# Minibinder variants against Mycoplasmoides gallisepticum 2-C-methyl-D-erythritol 2,4-cyclodiphosphate synthase

Target synthase: MNIRIGQGFDSHKLKTKKNSRVFLGGIPVRTDQQLIANSDGDVVLHALSDAVLGCGSFGDIGMYFDENDLSNKGLDSKTILNYCLKLIKKLKLEFVNIDLTIFAQDIRIDPIRFEIKSSLMKLTGCNSVNVKAKSYEEPKNEIACSCVVLMNTNK

Starting minibinder, 82 residues: NPPISELDRWKANALLQLAADIDDPDDIDEEEWAILASFFKNIGSPRAKRRAARLIRKLARLAIRELPAQKKLIAAVDEFEQ

The two are predicted to dock like this:
Amino acid sequence: MNIRIGQGFDSHKLKTKKNSRVFLGGIPVRTDQQLIANSDGDVVLHALSDAVLGCGSFGDIGMYFDENDLSNKGLDSKTILNYCLKLIKKLKLEFVNIDLTIFAQDIRIDPIRFEIKSSLMKLTGCNSVNVKAKSYEEPKNEIACSCVVLMNTNK
Amino acid sequence: NPPISELDRWKANALLQLAADIDDPDDIDEEEWAILASFFKNIGSPRAKRRAARLIRKLARLAIRELPAQKKLIAAVDEFEQ
């Protein structure tokens, strides 16, 4: 049996802008906070992608994704995740579970927790996804995600 | 040479990082071989190109099947190394 663990983390600063939205796990969330990011800025999918890469010892996506690159080359979070999953499949690894925590102050996670879980289950094929939420101890204009993935050999 | 997209460059680099860890050579598909071919064609530094050539040959040795884009890429690698 070959067991692999991977960890990922991503964060973005926020600024106040009425009638905005952010994406979390592919789910659009209405908010009065705008991400300061070059792409969709989906911290959940980015952290998950890095965790998946970690399971395969493939490094991280940060070496090829510069959040300061204003060209915005069209790297969306689902495209990145799908390729990470294609790479991990070459090693014949399967998900055991996904456990993640979303850190947010002014964006409520509890109303959308099940939608995020369901979205990640569909995107990954993993049936054991846990979504946690935490507030910061001090007010903070940031949203973040920490993700841990466990995989094992499927034969 | 047409410029390689940032996404395709990322994919090519990820595929080259798999060179030691690929356990199913037939999982490299036609599109991925074509991406590697585009990447290889766009390397300007001879030193970097020799490194890419070594890793591409390792991927090809691990492959059970020989796909059209793979054959074309190996021919380009052979020509470069002459």

The site on the target combined a helical surface, including Ile80, Tyr83, Cys84, Lys86, Leu87 and Lys90, with loops carrying Phe58, Ile61, Tyr64 and Asp69. The starting binder set Trp10, Lys11, Asn13, Ala14 and Leu18 of its first helix against this surface. Its Asp29 formed a salt bridge with target Lys86, and its Glu32 paired with both lysines.

All structures and outcomes here are computational predictions, untested by experiment. Each variant was compared with the template, the best design up to that point.

## 1. W10F/I64D

W10F/I64D left predicted affinity about the same, and the template was kept. Binder Trp10 had rested against target Ile61, Tyr64, Tyr83 and Cys84, while binder Ile64, in a loop, made no lasting contact. A smaller aromatic ring may be tolerated at position 10, but the variant could not be placed reliably.

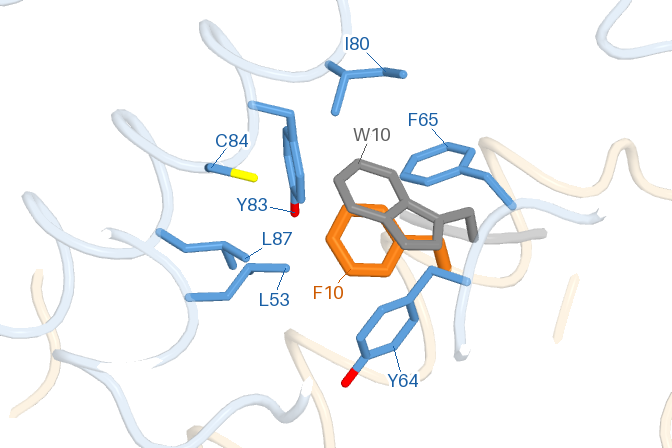
W10F near target Tyr64, Tyr83 and Cys84, with the old side chain gray, the new one orange and target residues blue. These views use one predicted model apiece and draw its polar contacts as dashes; a bond that most other predictions lack is treated as absent in the text.

## 2. W10F/N13G

The calculation disfavored W10F/N13G, and its pose was uncertain. Comparison with variant 1 points tentatively to N13G: glycine removes the side chain that touched target Tyr64 and tends to destabilize helices.

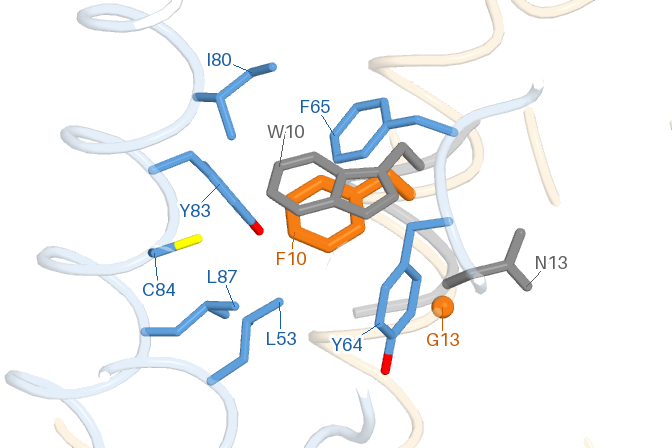
W10F/N13G with target Tyr64, Phe65 and Tyr83.

## 3. D21W/D29Y

Predicted affinity was lower for D21W/D29Y. Binder Asp21, in the first helix, had no regular partner, but loop residue Asp29 had paired with target Lys86. Neutral tyrosine cannot keep that salt bridge, although without a dependable pose the bulky tryptophan remained an equally possible cause.

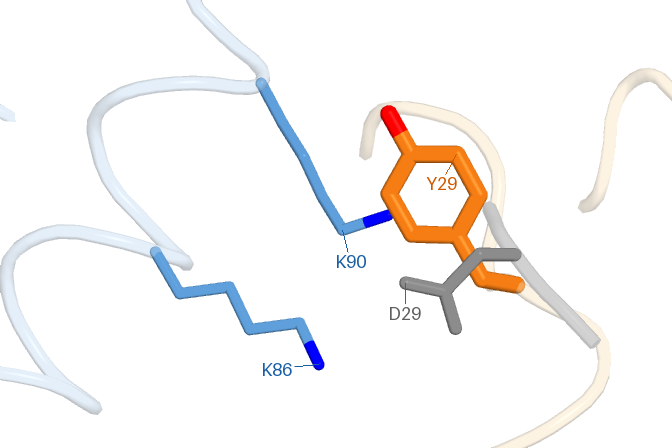
D29Y beside target Lys86 and Lys90.

## 4. W10H/K11L

W10H/K11L was disfavored by the calculation. Both original binder residues had leaned on target Tyr83. Histidine, smaller and more polar than tryptophan, may suit this hydrophobic patch poorly, but the new contacts were unresolved and the mutations were not separated.

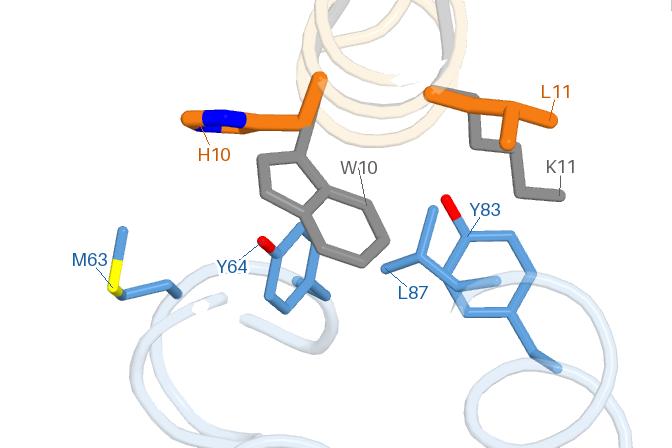
W10H/K11L near target Tyr64 and Tyr83, with the old binder superimposed on the new pose.

## 5. N13Y/D24Q

With N13Y/D24Q, predicted affinity hardly moved, so the template stayed. Binder Asn13 had contacted target Tyr64, and binder Asp24, in a loop, had only grazed target Lys90 and Lys92. No clear pose showed what the replacements did.

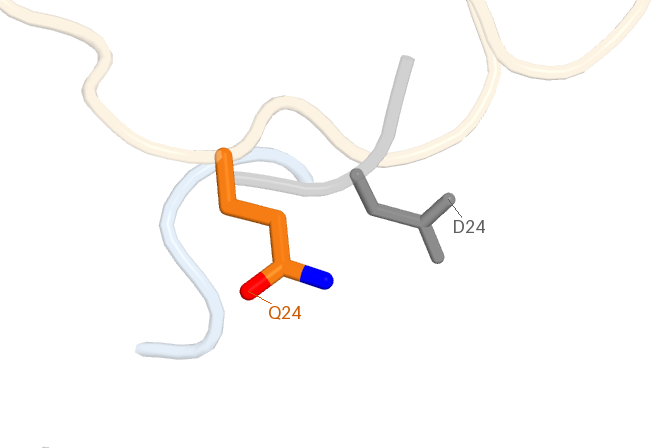
D24Q with the old binder superimposed on the new pose and no target residue near enough to draw.

## 6. I4L/N13F

I4L/N13F lowered predicted affinity. Binder Ile4 lay in a loop without steady contacts, and the variant's placement was unreliable. Neither variant with an aromatic ring at position 13, next to target Tyr64, had helped, but the contacts did not explain why this one fared worse.

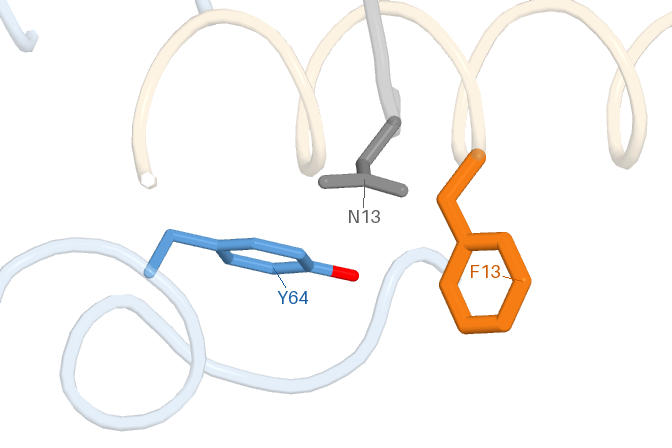
N13F beside target Tyr64.

## 7. D21Q/D26V

D21Q/D26V was strongly favored by the calculation and became the template. Neither binder aspartate had engaged the target consistently. Now Gln21 hydrogen-bonded to the backbone of target Gly56, and loop residue Val26 lay against target Lys90. Glutamine reaches farther than aspartate and can donate a hydrogen bond, while valine can cover a lysine's hydrocarbon stem. Either or both could account for the gain.

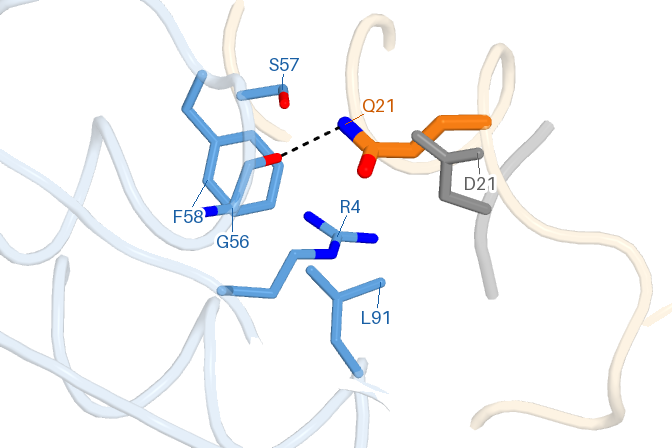
D21Q with target Gly56, Ser57 and Phe58.

## 8. S45D/A48F

The calculation was indifferent to S45D/A48F, which was not carried forward. Binder positions 45, in a loop, and 48, in the third helix, had no persistent target contact before or after. Contacts shifted along the first helix without net benefit.

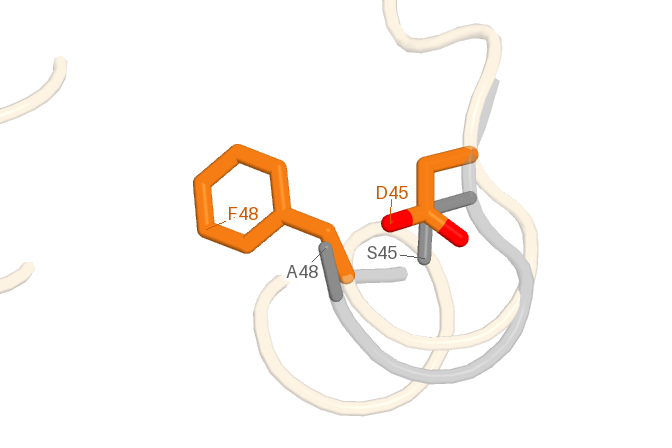
S45D/A48F, with no target residue close enough to show.

## 9. W10I/Q21D

Predicted affinity was far lower with W10I/Q21D, and no trustworthy pose emerged. In the template, binder Trp10 had spanned target Leu53, Tyr64, Phe65, Tyr83 and Cys84, a surface isoleucine is probably too small to cover. Q21D also removed the amide that bonded to target Gly56, so the loss could not be assigned to one mutation.

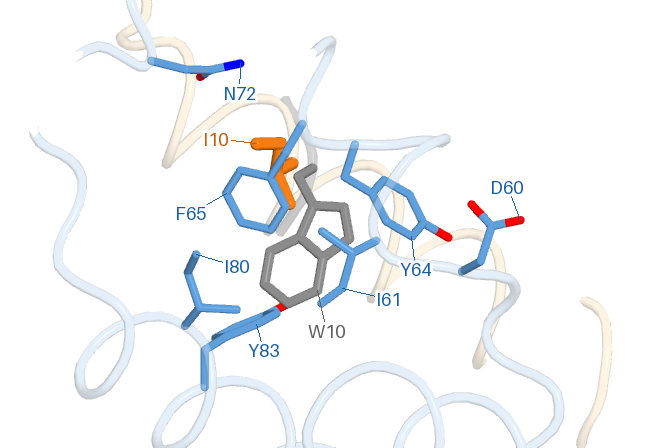
W10I among target Ile61, Tyr64, Phe65 and Tyr83.

## 10. L7F/I22A

L7F/I22A gave slightly higher predicted affinity and became the template. In the first helix, binder Leu7 had reached only target Leu75, whereas Phe7 also met Phe65, Thr79 and Ile80. The larger ring plausibly filled this mostly nonpolar patch better. In the binder's loop, I22A gave up a faint contact with target Leu91, and Val26 lost touch with target Lys90.

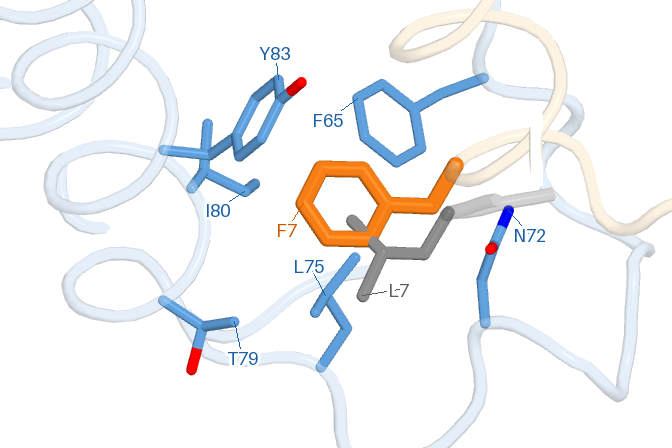
L7F with target Phe65, Leu75, Thr79 and Ile80.

## 11. Q17A/A48F

Q17A/A48F made no appreciable difference to predicted affinity and was set aside. Binder Gln17, in the first helix, had rested on target Phe58, while Ala17 merely brushed Ser57 and Phe58. Binder position 48 again found no partner, suggesting that the Gln17 contact contributed little.

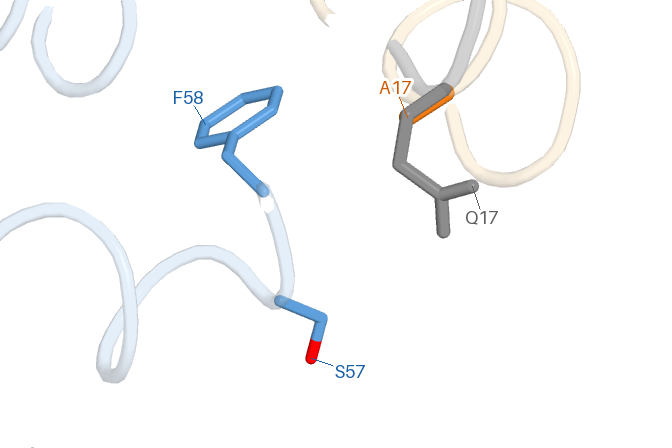
Q17A beside target Ser57 and Phe58.

## 12. E6H/A14W

The calculation slightly favored E6H/A14W, making it the template. Binder Glu6 had sat near the like charges of target Asp66 and Asp69; His6 kept contact with Asp69, presumably without that repulsion. Farther along the helix, Ala14 had touched only target Leu87. Trp14 added target Leu53, Phe58, Tyr83 and Cys84, plus a hydrogen bond to the Asp60 backbone.

Binder Trp10 meanwhile lost its contacts with target Leu53, Tyr83 and Asp60. One tryptophan thus partly replaced the other, which may explain the modest gain.

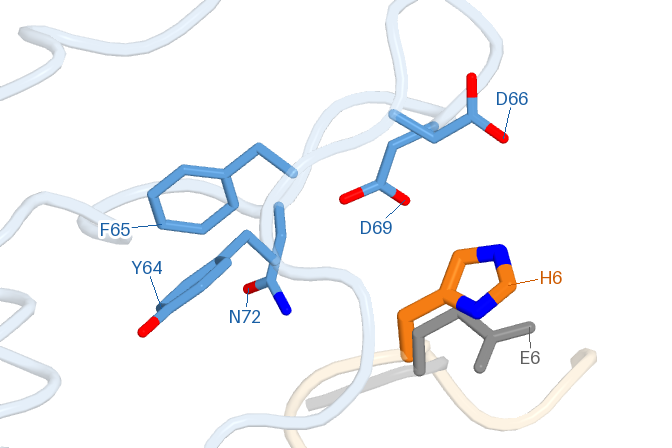
E6H near target Asp66 and Asp69.

## 13. S5T/W14S

S5T/W14S had lower predicted affinity. Binder Ser14 retained only target Leu87, giving up the indole's broad packing and backbone hydrogen bond, while loop residue Thr5 picked up target Ser71. Loss of the tryptophan seemed the likelier cause, though it was not tested alone.

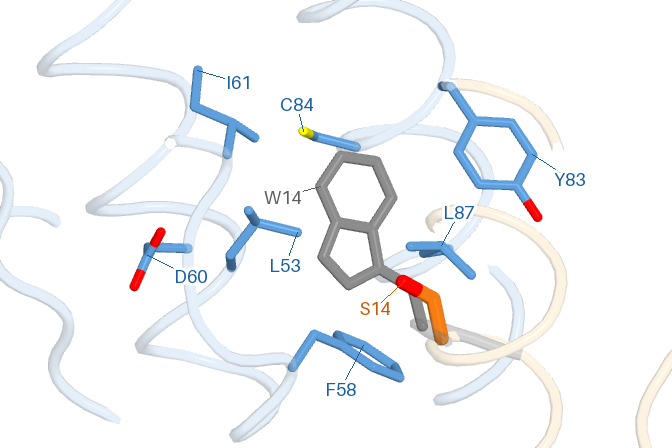
W14S with target Leu53, Phe58, Asp60 and Leu87.

## 14. H6S/F7L

H6S/F7L was strongly disfavored by the calculation. Binder Ser6 gained hydrogen bonds to target Asp69, but Leu7 contacted target Leu70 and Leu75, leaving Thr79 and Ile80. Binder Trp14 also lost its hold on target Asp60 and Tyr83. The drop exceeded the gain that accompanied L7F, suggesting that Ser6 or a resettling of the helix contributed too.

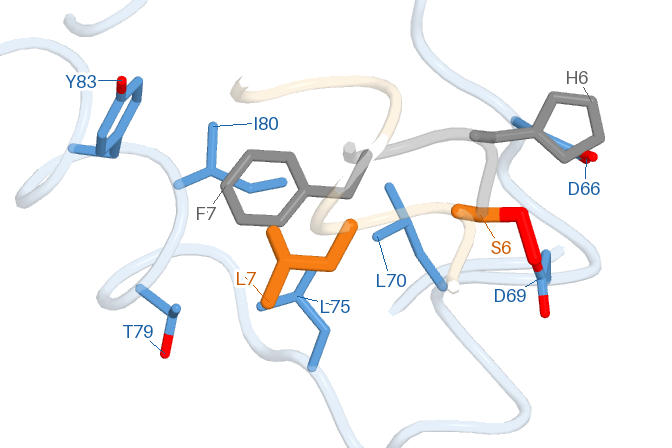
H6S/F7L with target Asp69, Leu70, Leu75, Thr79 and Ile80.

## Final design and target preferences

Variant 12 was the best overall. It carried E6H/L7F/A14W/D21Q/I22A/D26V, with a confidently modelled interface and far higher predicted affinity than the start.

Final sequence: NPPISHFDRWKANWLLQLAAQADDPVDIDEEEWAILASFFKNIGSPRAKRRAARLIRKLARLAIRELPAQKKLIAAVDEFEQ

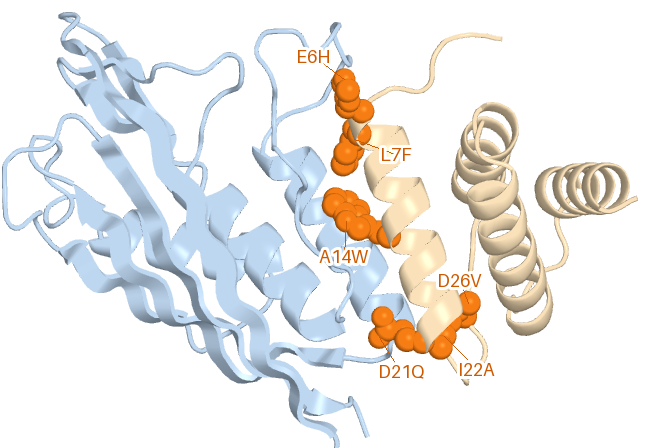
The final complex, with the target pale blue, the binder pale orange and side chains that differ from the start as orange spheres.

The predictions favor a first helix with large aromatic side chains along one face: Phe7 against target Leu75, Thr79 and Ile80, Trp10 against target Ile61 and Tyr64, and Trp14 between target Phe58, Tyr83 and Leu87. They also favor glutamine at binder position 21, bonding to the backbone of target Gly56 and Ser57; it arrived with Val26 in the largest gain. The preferred charges complement the target, with binder Asp29 and Glu32 facing its lysines and histidine replacing the acid at position 6, near target Asp69.

Disfavored variants shrank binder position 7 or 14, put histidine or isoleucine at 10, put glycine or phenylalanine at 13, restored Asp21 or removed Asp29. Mutations at 45 and 48 offered nothing. Because all mutations came in pairs, these preferences at single positions remain inferences.